The target is a Schlafen AlbA-2 domain-containing protein from Bacteroidota: MSESQNIEYKESWHDEYLKWICGFANAQGGCIYIGINDKQQVIGLPDSKRLLEDIPNKIVNYLGIVADVNLLQSKEGKEYIEIVVEPSNMPIAYHGAYHYRSGSTKQELKGVALQQFILKKWDVLGMNY

The starting design is a 63-residue minibinder with three helices: DREANRQIRQGFRASSKKLSLDDYSQFLDIWFRGVRKKGLRDPRELLALFKKTYRDFTAKLAQ

The site combines the target's helical residues L114, Q115, I118, L119, W122 and D123 with loops carrying M90, P91, A93, G96, Y98, K110 and Y129. All structures and binding outcomes here are computed, with nothing measured in an assay.

## Design 1

The binder takes N to M at position 5, F to L at 12 and L to F at 21. N5 hydrogen-bonds to target W122, F12 sits against target I118, L119 and W122, and L21 grazes target K110 and G111. Would this bind less well than the start?

Prediction: No, about as well, so the start remains the current lead. L12 keeps the same partners, while M5 and F21 add packing. Losses elsewhere, including the salt bridge to target K110, may cancel the benefit.

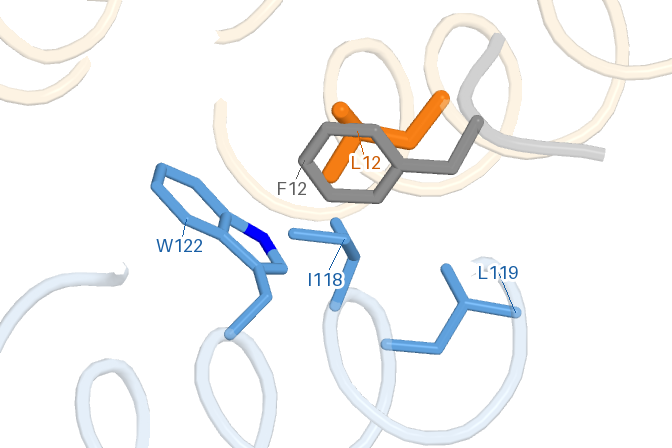
F to L at position 12 beside target I118, L119 and W122, with the old side chain gray, the new orange and target residues blue. In every panel, a dashed line is a polar contact in that particular model; some don't hold up in repeat predictions, and the text doesn't count them.

## Design 2

R9 packs against target L119 and pairs with target D123, while Y24 rests on target L114. How does binding change with R to M at position 9 and Y to T at 24?

Prediction: It is far weaker, with no reliable bound arrangement. Losing the charge pair, the ring or both could be responsible.

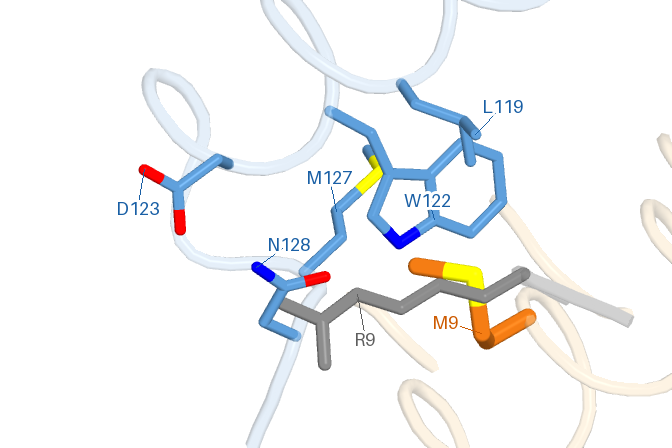
R to M at position 9, near target L119, W122 and D123.

## Design 3

Next come F to V at position 12, D to E at 22 and Y to S at 24. F12 and Y24 cover the target's hydrophobic helix face, and D22 pairs with target K110. What's the binding outcome?

Prediction: A large reduction, leaving the binder's placement uncertain. Shrinking two aromatic side chains plausibly strips away too much packing.

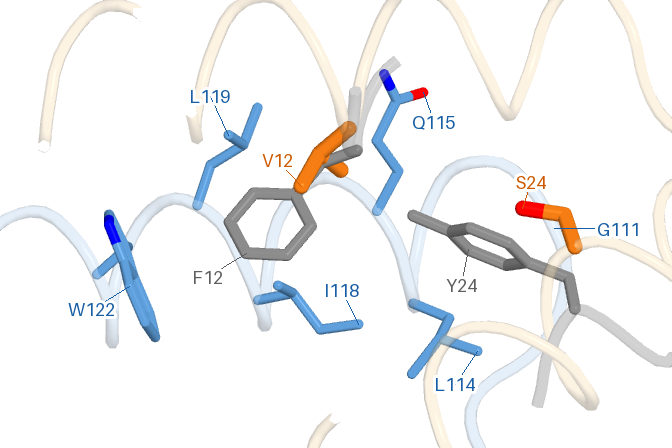
F to V at position 12 and Y to S at 24, near target L114, I118 and W122.

## Design 4

On the binder's second helix, W31 touches target W122, and R33 hydrogen-bonds to the target backbone at Y62 and A93. W to M at position 31 with R to L at 33: gain, loss or wash?

Prediction: A large loss, without a dependable pose. Leucine cannot make arginine's side-chain hydrogen bonds, though the missing ring may also matter.

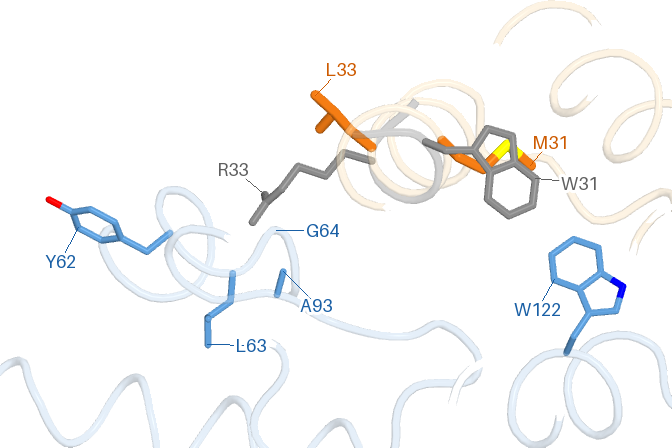
W to M at position 31 and R to L at 33, with target Y62, A93 and W122.

## Design 5

This design combines N to L at position 5, L to A at 21, D to A at 22 and F to D at 32. N5 meets target W122, L21 and D22 lie by target K110, and F32 nestles among target P91, I118 and W122. Does binding change at all?

Prediction: Yes, it weakens greatly, and no convincing complex emerges. A charge in F32's hydrophobic niche is a likely contributor.

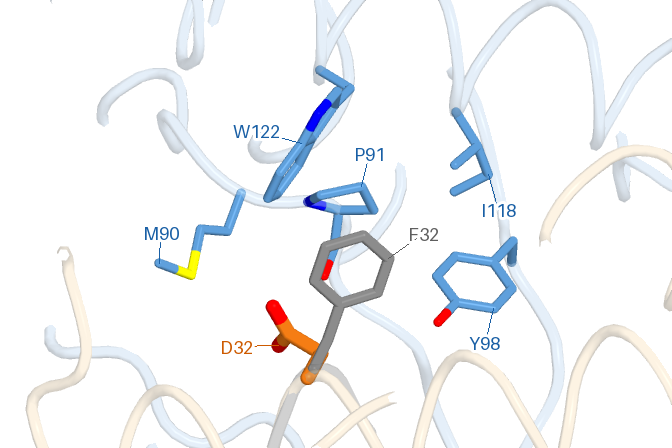
F to D at position 32, overlaid on the earlier pose beside target P91, I118 and W122.

## Design 6

Neither D23 in the binder's second helix nor K51 in its third steadily touches the target. Would D to N at position 23 with K to E at 51 bind less well?

Prediction: No, it binds better and becomes the current lead. Neither new residue makes steady contact either. Binder Y24 gains a hydrogen bond to target Q115 and P43 leaves target Y129, but the contacts offer no clear explanation.

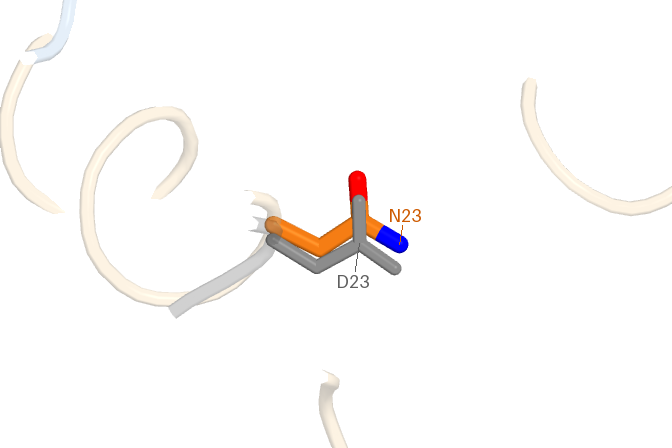
D to N at position 23, with no target residue close enough to draw.

## Design 7

R9 lies across target L119 and W122 and pairs with target D123; L46 also meets target W122. How does R to K at position 9 with L to K at 46 compare with the current lead?

Prediction: It binds more weakly. K9 keeps arginine's partners, but K46 only brushes W122, and binder Y24 loses its hydrogen bond. Those losses may explain the drop, though neither substitution is tested alone.

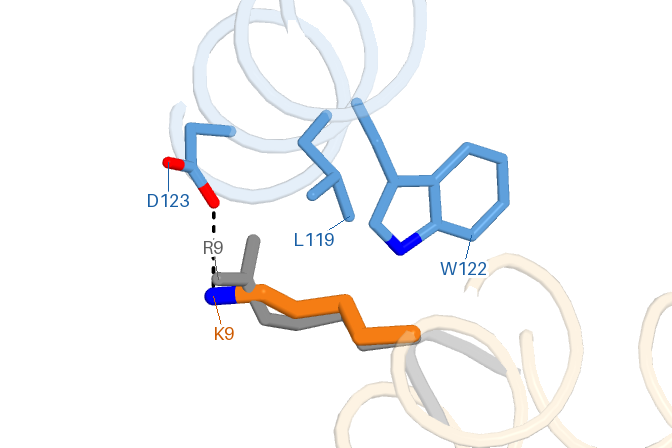
R to K at position 9, with target L119, W122 and D123.

## Design 8

D22 pairs with target K110, while F32 and L46 both contact target W122. What comes of D to E at position 22, F to M at 32 and L to G at 46?

Prediction: A large reduction in binding, with no trustworthy pose. Packing around W122 probably suffers, and glycine may destabilize the third helix.

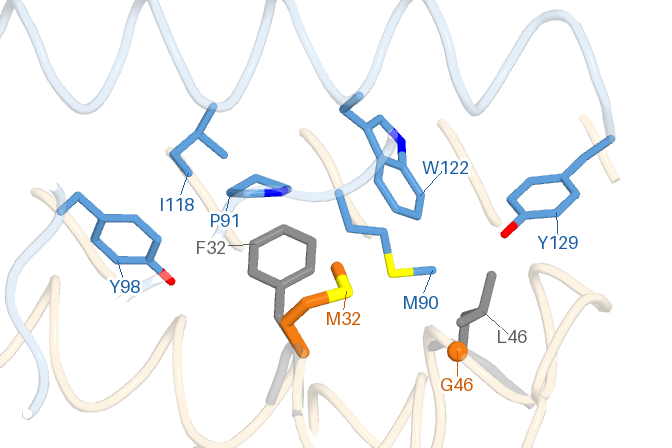
F to M at position 32 and L to G at 46, overlaid on the earlier pose near target P91, I118 and W122.

## Design 9

L21 skims target G111, and D29 fits against the target loop at A93, G96 and Y98. L to H at position 21 with D to E at 29: gain, loss or wash?

Prediction: Loss. H21 hydrogen-bonds to target E108 and E29 keeps its loop hydrogen bonds. However, the salt bridge to target K110, R33's bond to target A93 and V35's packing against target M90 disappear, perhaps outweighing the additions.

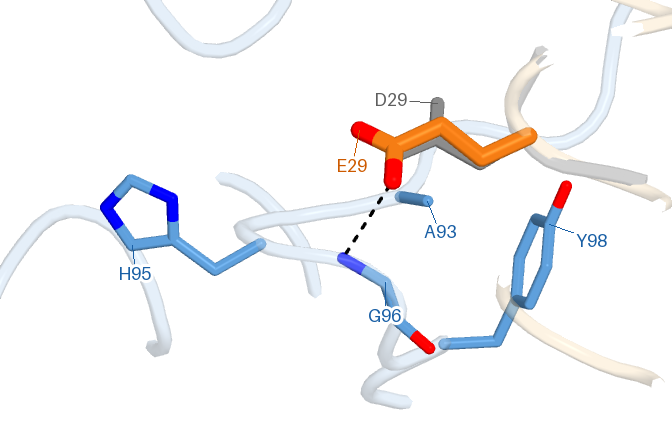
D to E at position 29, beside target A93, G96 and Y98.

## Design 10

The first helix takes N to K at position 5, R to K at 13 and S to I at 15. N5 contacts target W122, R13 grazes target Q115 and L119, and S15 has no steady partner. Does this affect binding?

Prediction: Yes, it strengthens it, making this the current lead. K5 reaches the backbone of target G126, K13 packs against target L119, and binder S16 and Y24 add contacts with target Q115. I15 has no steady partner but may favor the helix more than serine does.

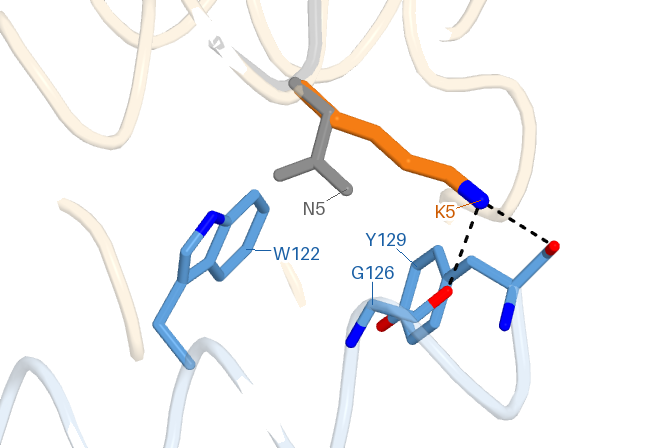
N to K at position 5, with target W122, G126 and Y129.

## Design 11

R9 pairs with target D123, S25 lightly touches target Y98, and R36 lies on target M90 and I92. Would R to V at position 9, S to M at 25 and R to W at 36 bind less well?

Prediction: Yes, far less well, with no well-defined placement. Valine cannot form the salt bridge, and the bulkier replacements may crowd the target's loops.

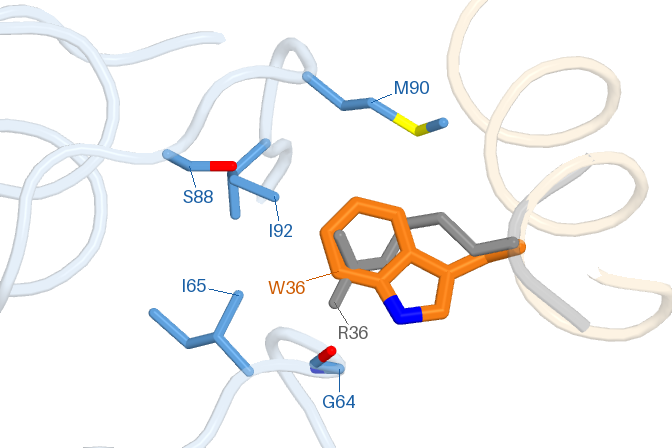
R to W at position 36, overlaid on the earlier pose near target M90 and I92.

## Design 12

Two reversions, K to N at position 5 and K to R at 13, join W to F at 31 and L to K at 46. K5 bonds to target W122 and G126, and K13 touches target L119. W31 packs against target W122, which L46 now only grazes. How does binding compare?

Prediction: It is tighter, and this becomes the current lead. Binder F31, F32 and K46 all pack against W122, and P43 regains target Y129. A smaller ring at 31 may let its neighbors settle, which could explain why K46 fits here but made little contact in design 7.

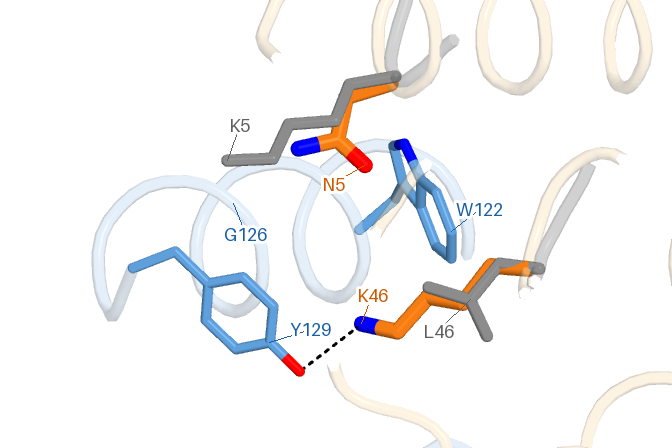
K to N at position 5 and L to K at 46, with target W122, G126 and Y129.

## Design 13

The second helix takes L to F at position 21, L to D at 28, F to P at 32 and V to M at 35. L21 skims target G111, L28 packs among target Y98, L114 and I118, F32 adjoins target W122, and V35 meets target M90. What's the binding outcome?

Prediction: A large reduction, with no credible pose. Burying a charge and putting proline in a helix are both plausible causes.

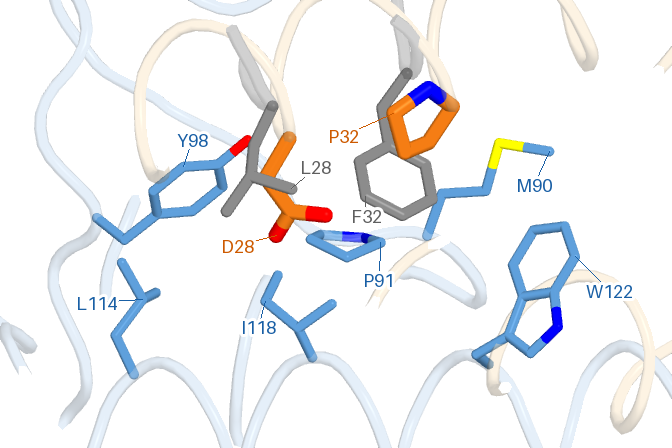
L to D at position 28 and F to P at 32, overlaid on the earlier pose near target Y98, I118 and W122.

## Design 14

N5 and F31 both contact target W122. N to Q at position 5 with F to Y at 31: gain, loss or wash?

Prediction: Loss. Q5 adds contact with W122, but Y31 scarcely reaches it, and binder S16 loses its bond to target Q115. Tyrosine's hydroxyl may suit this spot poorly.

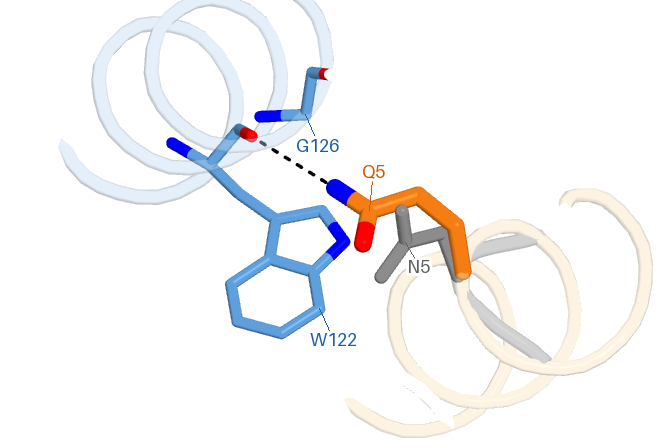
N to Q at position 5, with target W122 and G126.

## Design 15

F12 covers target I118, L119 and W122, D22 pairs with target K110, and the binder's loop residue R41 rests on target Y129. Do F to D at position 12, D to G at 22 and R to M at 41 affect binding?

Prediction: Yes, they weaken it greatly, leaving the pose unresolved. Aspartate likely suits that hydrophobic patch poorly, and glycine forfeits the salt bridge.

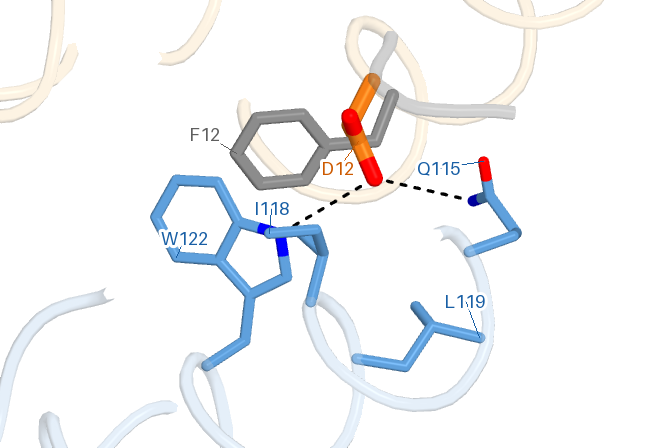
F to D at position 12, beside target I118, L119 and W122.

## Design 16

F31 leans on target W122, and R41 on target Y129. Would F to I at position 31 with R to N at 41 bind less well?

Prediction: Yes, far less well. I31 still touches W122 and N41 meets target G126, but the binder shifts, and its N5 and R9 lose contact with W122. The ring, the long arginine or both may help hold the alignment.

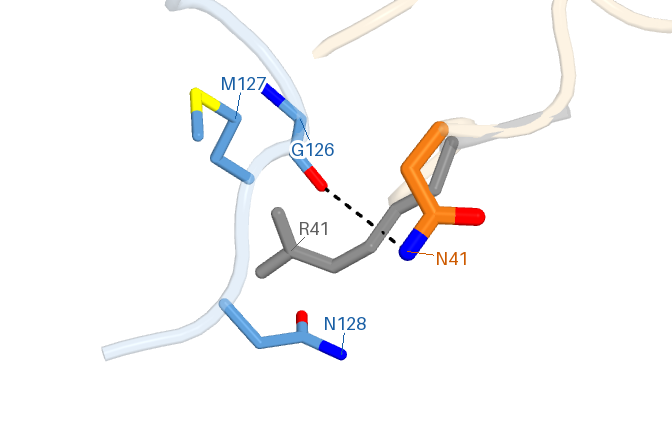
R to N at position 41 near target G126, M127 and N128, with the old binder overlaid on the new pose.

## What this target wants

Design 12 is the best overall, predicted to bind far better than the start. It carries S to I at position 15, D to N at 23, W to F at 31, L to K at 46 and K to E at 51.

Its sequence is: DREANRQIRQGFRAISKKLSLDNYSQFLDIFFRGVRKKGLRDPREKLALFEKTYRDFTAKLAQ

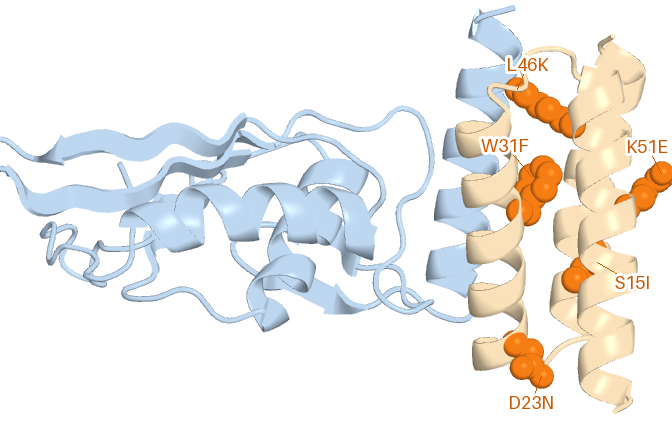
The final complex, with the target pale blue, the binder pale orange and side chains that differ from the start as orange spheres.

The predictions favor hydrophobic cover for target L114, I118, L119 and especially W122, supplied by binder I8, F12, Y24, L28, F31 and F32. Leucine appears tolerable at 12, and lysine at 46 works in the design carrying F31.

Around that core, they favor keeping R9 opposite target D123 and D22 opposite target K110. Binder S16 and Y24 supply hydrogen bonds to target Q115, while D29 and R33 engage the target's backbone.

Designs with aspartate in the hydrophobic core, small side chains at 24, uncharged residues at 9, or new glycine or proline in the helices are all predicted to bind far worse. Because substitutions always come in groups, these are patterns to build on, with individual contributions still uncertain.